Editing a minibinder against a BetI-type repressor domain

The binder covers a mostly helical face of the target, where leucines, a valine, a tyrosine and a tryptophan are bordered by arginines and a short loop. The target is a BetI-type transcriptional repressor C-terminal domain-containing protein from Actinomycetes, and the binder is a 66-residue miniprotein that meets it with its second and third helices.

Target sequence: MRFAMQSMLDRVAARLYRRVEELPAMGALPRPRRRQWAADLLSELLPLDDARRGEVIVWLEFTTAARINPVLDDLAQKSAAGTRSLARQLLRGTLRSGLDLNAETERLVALVDGLSINAVLRPELLNADDCVAALHAHLAELESDLDEK

Starting binder: SEEEDEAKKAQIERLLAKLEKLSKAHGLGGNDKVIEAISYFEMADPDLLDDVIAHLKERIEYLENN

Predicted complex (target, then binder):
Amino acid sequence: MRFAMQSMLDRVAARLYRRVEELPAMGALPRPRRRQWAADLLSELLPLDDARRGEVIVWLEFTTAARINPVLDDLAQKSAAGTRSLARQLLRGTLRSGLDLNAETERLVALVDGLSINAVLRPELLNADDCVAALHAHLAELESDLDEK
Amino acid sequence: SEEEDEAKKAQIERLLAKLEKLSKAHGLGGNDKVIEAISYFEMADPDLLDDVIAHLKERIEYLENN
């Protein structure tokens, strides 16, 4: 169980790293493009294909087991902190005025976790396109009020 | 100003070097490399320099206390 979780976390990190490396070749992005880029990165955490679905299942099983098994708790805590660090980094500098970065970090993590759980456990109610649409809608609400209405 | 921006970039490089050392000492790998890569990408935007500094300091503090 611990090995499978660590292997999954390594694969996810490798995909995130490759996505970020692609961007330096394109130069600095203006703020509206950052939402798309943030959504693309966070999509690596969602069960949008068979491989990512398997990774989310490992995460769910491990997180559940870690609740009652102290041997697993350190890795579960590091995984949770890593997800929050990524979410916080992606939100920092893009939140519109008046929003609390700490609260919005928890909201974004809760959204990603909730989409993942529902898409895995209730695929008949929430498919891959629904996950992507929900993520984009959420991030669009958080961005600067300079976005045109 | 350009001079202030260059000072911030130099501080970010020092913070990234410290993050790398702490990550190796804790046996951590992939997640901190993603943070590093994102920070290098964000450094290209002067409006984000303060945010990059704040994020790196927070991550370093987390690693020092855990």
């Amino acid at each position: 169980m611990r090995f499978a979780m660590q292997s999954m976390l390594d694969r996810v990190a490798a995909r995130l790293y490759r996505r970020v490396e692609e961007l330096p070749a394109m130069g600095a992005l203006p703020r509206p493009r950052r939402r798309q880029w943030a959504a693309d990165l966070l999509s690596e955490l969602l069960p949008l294909d068979d491989a990512r679905r398997g990774e989310v299942i490992v995460w769910l099983e491990f997180t559940t087991a870690a609740r009652i098994n102290p041997v697993l708790d350190d890795l579960a805590q590091k995984s949770a902190a890593g997800t929050r660090s990524l979410a916080r980094q992606l939100l920092r500098g893009t939140l519109r005025s008046g929003l609390d970065l700490n609260a919005e970090t928890e909201r974004l993590v809760a959204l990603v976790d909730g989409l993942s759980i529902n898409a895995v456990l209730r695929p008949e109610l929430l498919n891959a396109d629904d996950c992507v649409a929900a993520l984009h809608a959420h991030l669009a609400e958080l961005e600067s009020d300079l976005d045109e209405k | 100003s350009e001079e202030e921006d260059e000072a911030k970039k130099a501080q970010i490089e020092r913070l990234l070097a410290k993050l790398e050392k702490l990550s190796k000492a804790h046996g951590l790998g992939g997640n901190d490399k993603v943070i590093e890569a994102i920070s290098y990408f964000e450094m290209a935007d002067p409006d984000l320099l303060d945010d990059v500094i704040a994020h790196l300091k927070e991550r370093i503090e987390y690693l020092e206390n855990n």

All structures and binding effects here are computed, and would need confirming at the bench. Each candidate is built on the best design so far, called the current lead, and compared with it. Edited residues always belong to the binder.

1. Leu48 to Tyr and Asp51 to His both fall in helix 3, where Leu48 rests on target Arg34 and Gly93, and Asp51 on target Arg92. The result is likely a much poorer binder than the current lead, with no reliable pose. Tyrosine may be too bulky here, but the two edits cannot be separated.

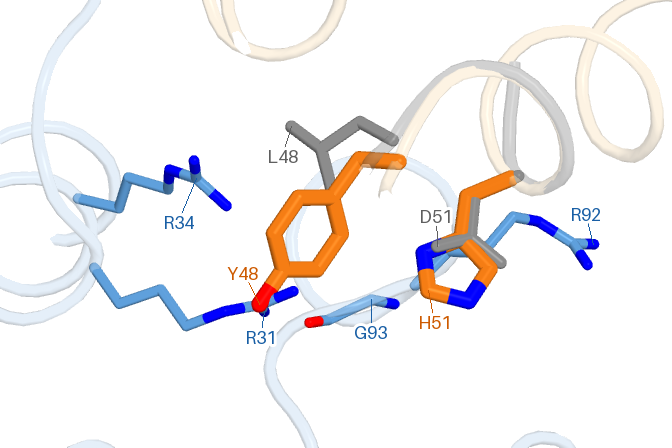
Leu48 to Tyr and Asp51 to His overlaid on the lead's pose by target Arg34, Arg92 and Gly93, with old side chains gray, new ones orange and target residues blue. The close-ups each come from a single predicted structure, whose polar contacts are dashed; the description keeps to bonds found in a majority of the models.

2. Glu58 to Trp replaces a helix 3 acid that forms salt bridges with target Arg88 and Arg92. Against the current lead, predicted binding is worse, and the docking becomes uncertain. An indole cannot balance two positive charges as a carboxylate does, which plausibly explains the loss.

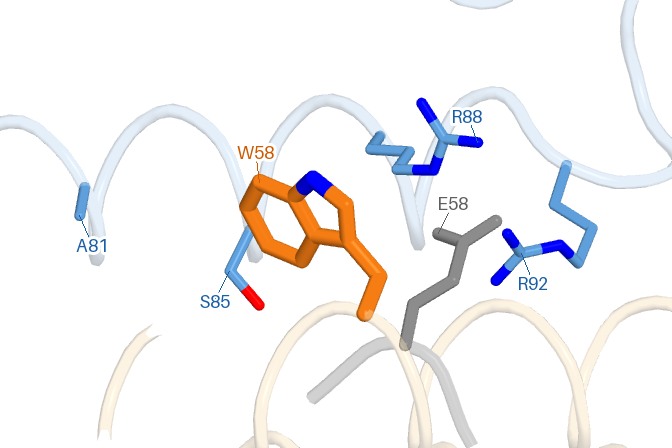
Glu58 to Trp, with target Ser85, Arg88 and Arg92.

3. Val34 to Ile enlarges a helix 2 side chain nestled against target Ala13, Leu16 and Tyr17, while Asp47 to Arg reverses a charge at the edge of target Arg31. Predicted binding weakens sharply, and no dependable complex emerges. Crowding around the isoleucine or repulsion between arginines could be responsible.

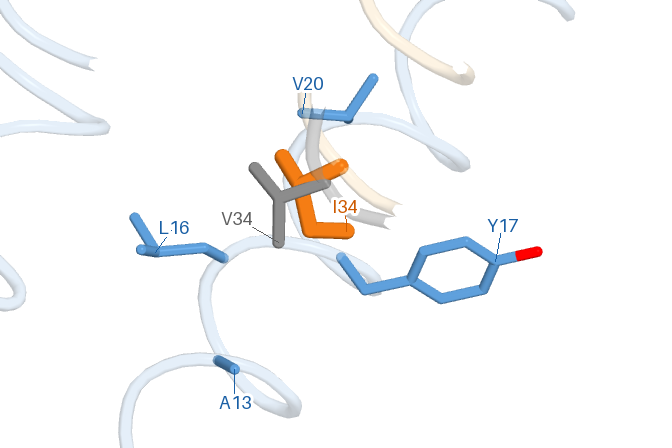
Val34 to Ile overlaid on the lead's pose, with target Ala13, Leu16 and Tyr17.

4. Asp45 to Ala removes a loop acid paired with target Arg34, and Leu48 to Ile reshapes the side chain lying on that arginine and Gly93. This is likely a far poorer binder, and its position on the target is unresolved. Both edits disturb the same patch, so either could be costly.

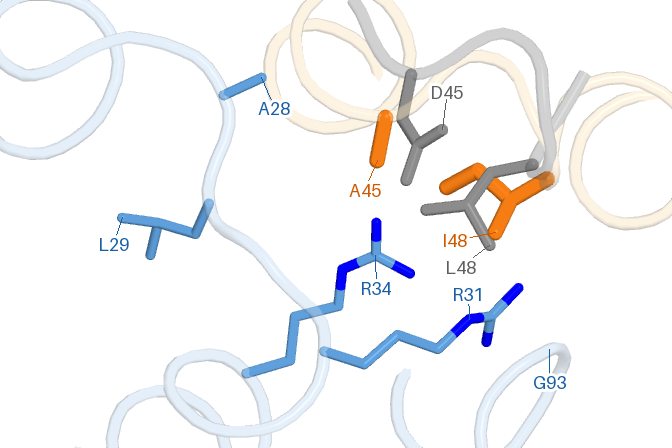
Asp45 to Ala and Leu48 to Ile overlaid on the lead's pose, with target Arg31, Arg34 and Gly93.

5. Ile38 to Met alters a central contact with target Val20, Trp37 and Gln89, and Glu58 to Ser removes the partner of target Arg88 and Arg92. Modelled binding is much worse, with no trustworthy pose. A second setback on replacing Glu58 suggests the acid matters, although the more flexible methionine may add to the damage.

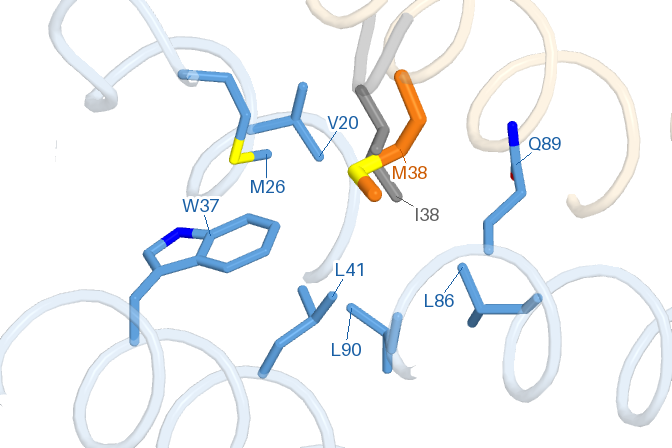
Ile38 to Met, with target Val20, Trp37, Gln89 and Leu90.

6. Ser39 to Ile replaces a hydroxyl that hydrogen bonds to target Gln89, and Glu42 to Arg changes a residue that only grazes it. Expected binding drops steeply, and the binder cannot be placed with confidence. Isoleucine has no side-chain hydrogen bond to offer, and the new arginine may be unwelcome near target Arg92.

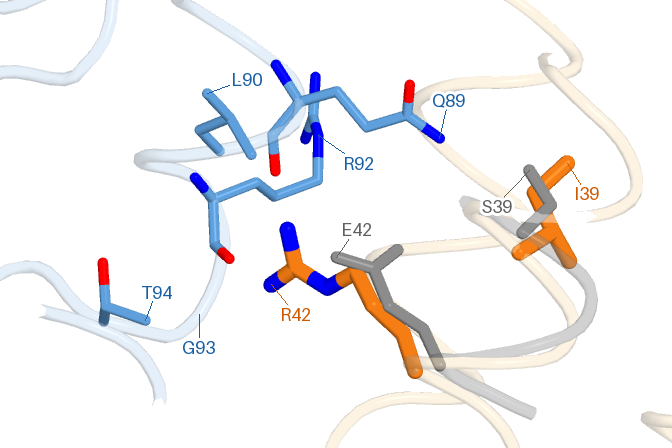
Ser39 to Ile and Glu42 to Arg overlaid on the lead's pose, with target Gln89 and Arg92.

7. Lys33 to Ile and Tyr62 to Arg change residues lying on target Tyr17 and Ala81, respectively. The pair likely makes a much poorer binder, lacking a well-defined pose. The original contacts do not reveal which edit is responsible.

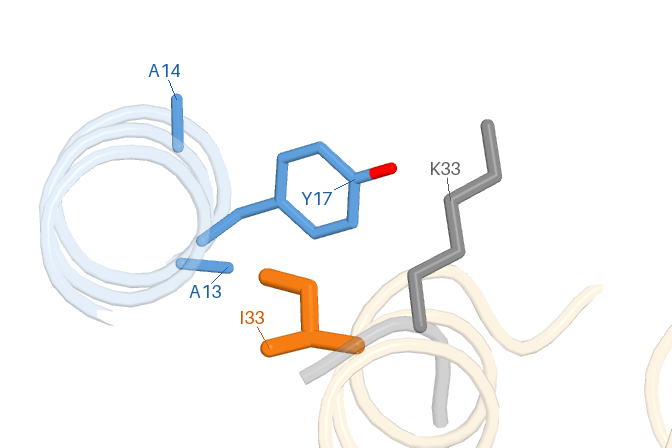
Lys33 to Ile overlaid on the lead's pose, with target Ala13, Ala14 and Tyr17.

8. Phe41 to Lys swaps out a helix 2 ring that sits against target Leu23, Leu29 and Trp37. Predicted binding is far better, and this becomes the current lead. Lys41 lies along target Val20, Glu21, Ala25 and Trp37, hydrogen bonds to the backbone of Glu21 and Leu23, and makes a main-chain hydrogen bond with Met26. Binder Glu42, Asp45 and Leu48 also gain contact with Met26. Lysine probably suits both parts of this site: its carbon chain covers nonpolar surface, while its amine satisfies exposed carbonyls where the target helix turns into a loop.

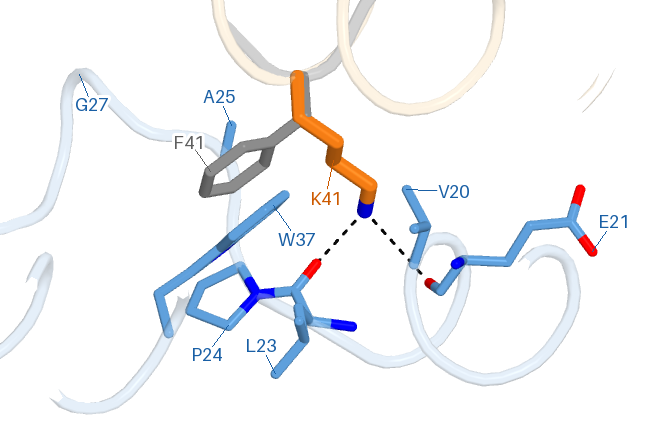
Phe41 to Lys, with target Val20, Glu21, Leu23, Ala25 and Trp37.

9. His55 to Ala trims a side chain spanning target Ser85, Arg88, Gln89 and Arg92, while Tyr62 to Phe removes a hydroxyl from the ring on target Ala81. Computed binding falls a long way. Phe62 keeps its contact, but Ala55 reaches only Arg92. The space left by the histidine is the likelier cause, and a new hydrogen bond from binder Glu42 to target Gln89 does not make up for it.

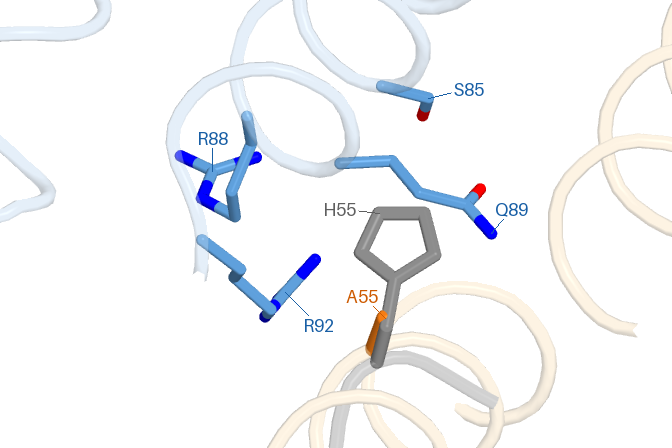
His55 to Ala, with target Ser85, Arg88, Gln89 and Arg92.

10. Asp51 to Asn neutralizes the acid beside target Arg92. The variant is likely on par with the current lead and is not kept. Asn51 stays against Arg92 and hydrogen bonds to its backbone, while binder Leu48 loses target Gly93. A negative charge seems dispensable at position 51.

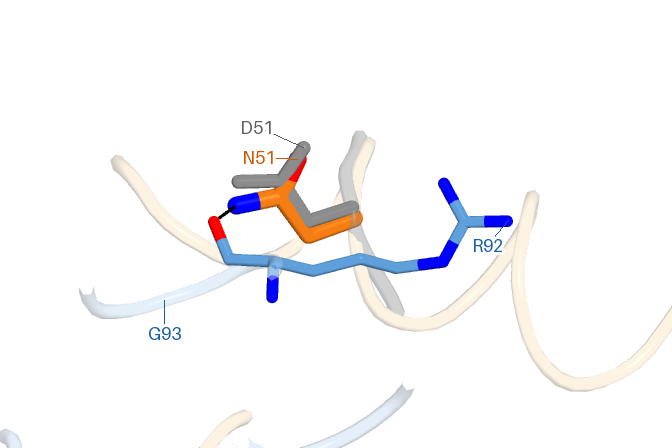
Asp51 to Asn, with target Arg92 and Gly93.

11. Lys41 to Phe restores the original ring in place of the lysine bonded to the target's loop, and Asp51 to Arg puts a positive charge where the acid meets target Arg92. Modelled binding is far worse, with no convincing pose. Undoing the gain of candidate 8 could explain much of this, so the cost of Arg51 is unknown.

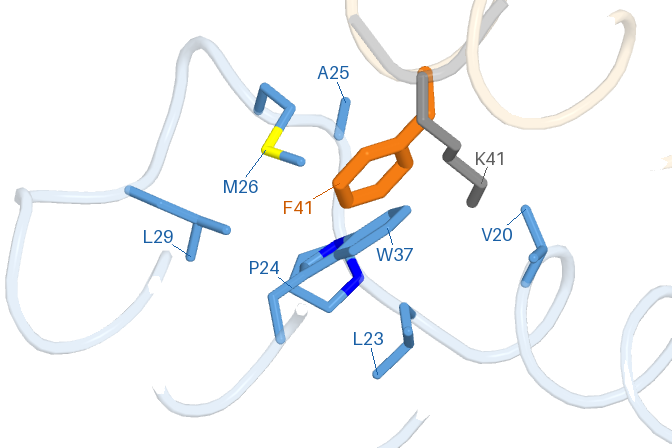
Lys41 to Phe overlaid on the lead's pose, with target Val20, Leu23, Met26 and Trp37.

12. Ala37 to Asp changes a methyl tucked against target Tyr17 and Val20, and Leu48 to Phe enlarges the residue on target Met26 and Gly93. Predicted binding declines heavily, and the arrangement of the complex is uncertain. Burying a carboxylate against nonpolar groups is usually expensive, and the ring may also fit poorly.

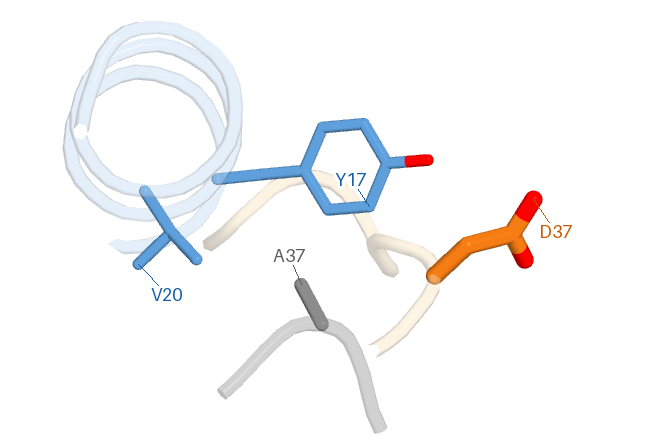
Ala37 to Asp overlaid on the lead's pose, with target Tyr17 and Val20.

13. Gly30 to Ile adds a branched side chain where the binder just brushes target Ala13, and Lys33 to Tyr puts a ring where the lysine meets target Tyr17. This is likely a much poorer binder. Ile30 reaches target Leu16, Gly82 and Leu86, and Tyr33 stays on Tyr17, but the whole binder shifts. Its Val34 loses target Ala13, Ala37 loses Tyr17, and the Ile35 backbone loses its hydrogen bond to Gln89. The added bulk seems to pry helix 2 out of place.

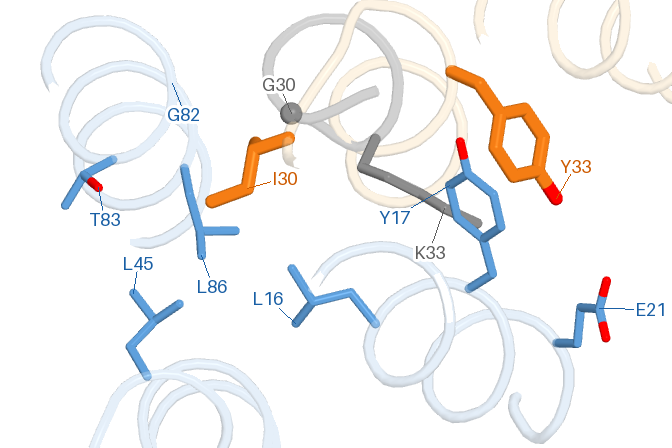
Gly30 to Ile and Lys33 to Tyr, with the old binder overlaid on the new pose and target Leu16, Tyr17, Gly82 and Leu86 drawn.

14. Asp51 to Gly deletes the side chain resting on target Arg92. Predicted binding is roughly equivalent, so the current lead stays. Gly51 hardly reaches the arginine, which suggests, as asparagine did, that this contact contributes little.

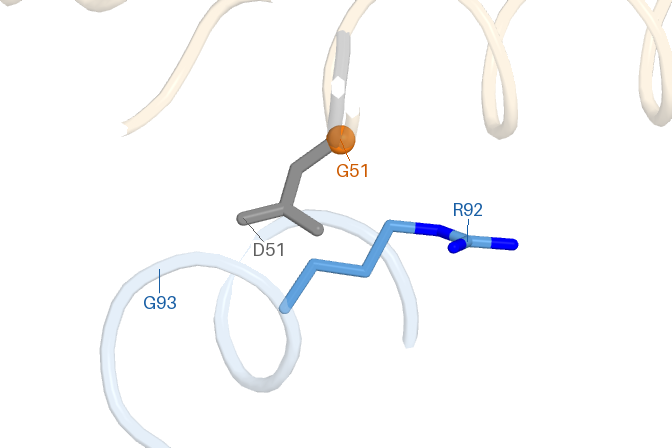
Asp51 to Gly, with target Arg92 and Gly93.

15. Asn31 to Glu changes a residue skimming target Ala13 and Gly82, and Glu42 to Met changes one lying on target Met26. Expected binding strengthens, and both edits enter the current lead. Glu31 remains in light contact, while Met42 touches both Met26 and Gln89. Binder His55 gains hydrogen bonds to target Arg92 and the Ser85 backbone, although Asp45 loses its salt bridge to target Arg34 and Leu48 loses Gly93. Better nonpolar packing by methionine is one possible reason, but neither edit is tested alone.

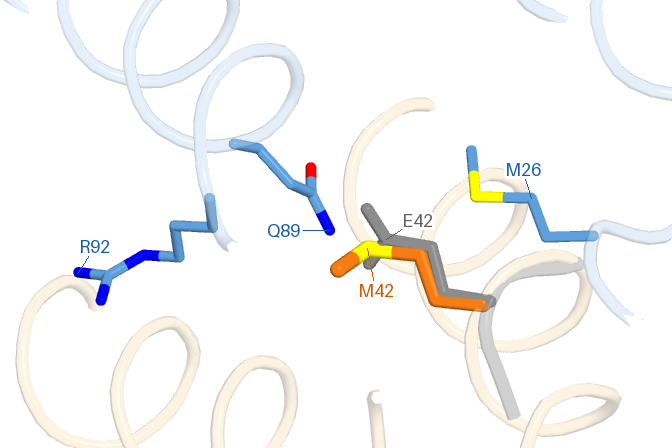
Glu42 to Met, with target Met26, Gln89 and Arg92.

16. Ile35 to Thr changes a residue that hydrogen bonds to target Gln89 through its backbone. It is likely on par with the current lead and is set aside. That bond survives, though binder Met42 loses Gln89 and His55 loses its bond to the target Ser85 backbone. Threonine's similar branched shape probably makes it an easy substitute.

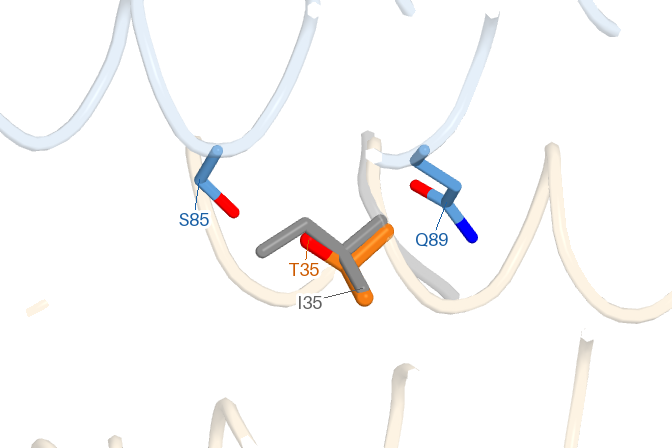
Ile35 to Thr, with target Ser85 and Gln89.

17. Ile35 to Phe and Ser39 to Glu enlarge two residues that hydrogen bond to target Gln89. Computed binding is much worse. Both keep their bonds and add packing on Gln89, while binder Asp45 trades target Arg31 for Arg34, and Met42 and His55 lose the same contacts as in candidate 16. These changes do not readily explain so large a drop, though crowding around Gln89 is possible.

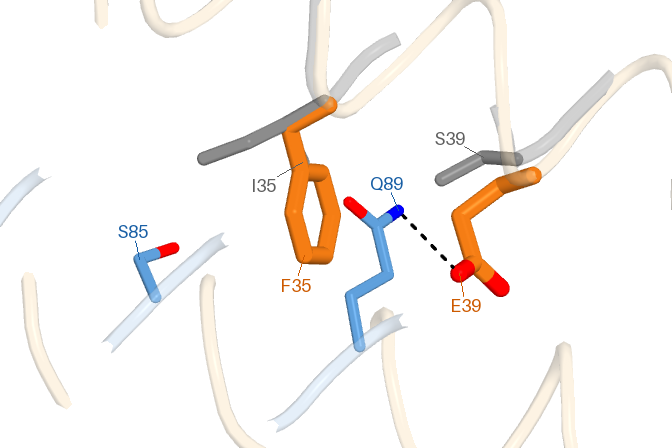
Ile35 to Phe and Ser39 to Glu, with target Ser85 and Gln89.

18. Ile35 to Thr, at the backbone contact with target Gln89, is paired with Ala44 to Ser, which lightly touches target Ala25, Met26 and Gly27. Predicted binding holds about level, and neither edit is kept. Ser44 hydrogen bonds to the backbone of Met26 and Gly27, and binder Asp45 regains target Arg34, but Lys41 loses Ala25. The new bonds may merely replace ones to water.

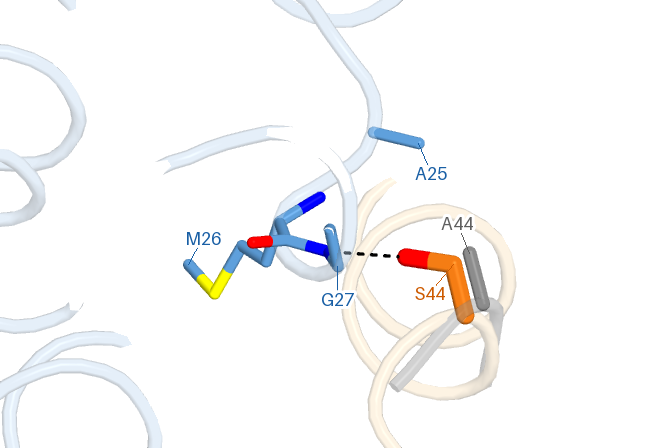
Ala44 to Ser, with target Ala25, Met26 and Gly27.

19. Gly30 to Ala adds a methyl close to target Ala13, together with Ile35 to Thr at the Gln89 backbone bond. This is likely a better binder, and both edits are kept. Ala30 only grazes target Asp10 and Ala13, and Thr35 retains its bond. Binder Ile38 gains target Leu90 and Lys41 gains a main-chain bond to Gly27, while Met42 leaves Met26 and Gln89, and Glu31 nears the like-charged Asp10. Since Thr35 alone makes little difference, alanine probably supplies the gain, perhaps by steadying helix 2 without isoleucine's bulk.

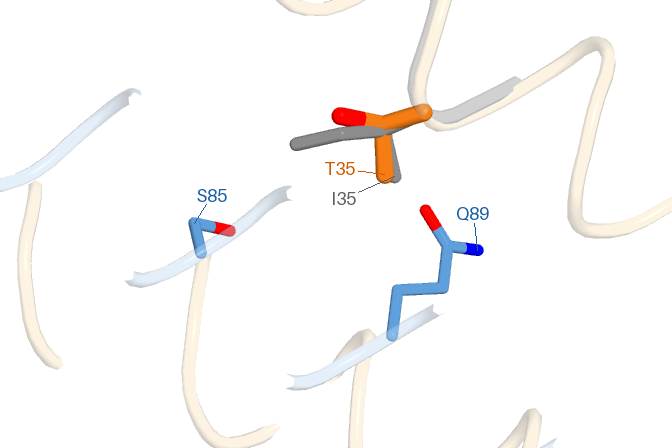
Ile35 to Thr, with target Ser85 and Gln89.

Candidate 19 is the best design overall, carrying Gly30 to Ala, Asn31 to Glu, Ile35 to Thr, Phe41 to Lys and Glu42 to Met. Its interface is confidently modelled, and it is predicted to bind far better than the start.

Final binder: SEEEDEAKKAQIERLLAKLEKLSKAHGLGAEDKVTEAISYKMMADPDLLDDVIAHLKERIEYLENN

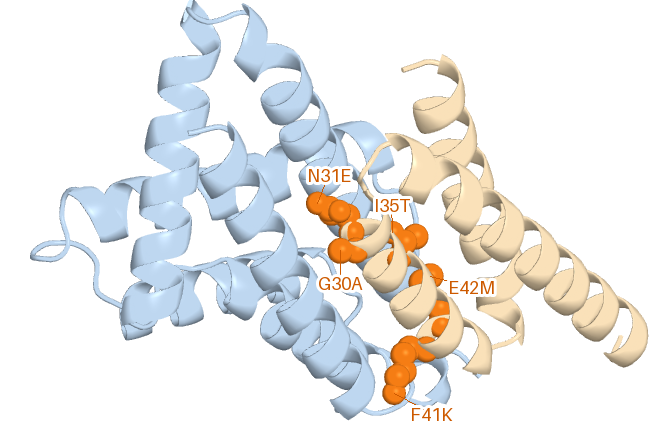
The final complex, with the target pale blue, the binder pale orange and side chains that differ from the start as orange spheres.

For this target, the predictions most clearly favor lysine at binder position 41, reaching across target Val20 and Trp37 to the backbone by the loop. They favor compact nonpolar residues at binder positions 30, 34, 37 and 38, facing the patch from target Ala13 to Val20, and a small hydrogen-bonding serine at 39 for target Gln89. On helix 3, they favor His55 against target Ser85, Gln89 and Arg92, Glu58 paired with target Arg88 and Arg92, and leucine at 48. Binder Glu31 and Met42 help as a pair, while position 35 accepts isoleucine or threonine, and 51 accepts aspartate, asparagine or glycine.

The predictions argue against extra bulk at binder positions 30, 35, 39 and 48, a buried charge at 37, new arginines near the target's own, and removing His55 or Glu58. Most of these cautions come from paired edits, so they are less certain than the single-edit results at 41 and 58.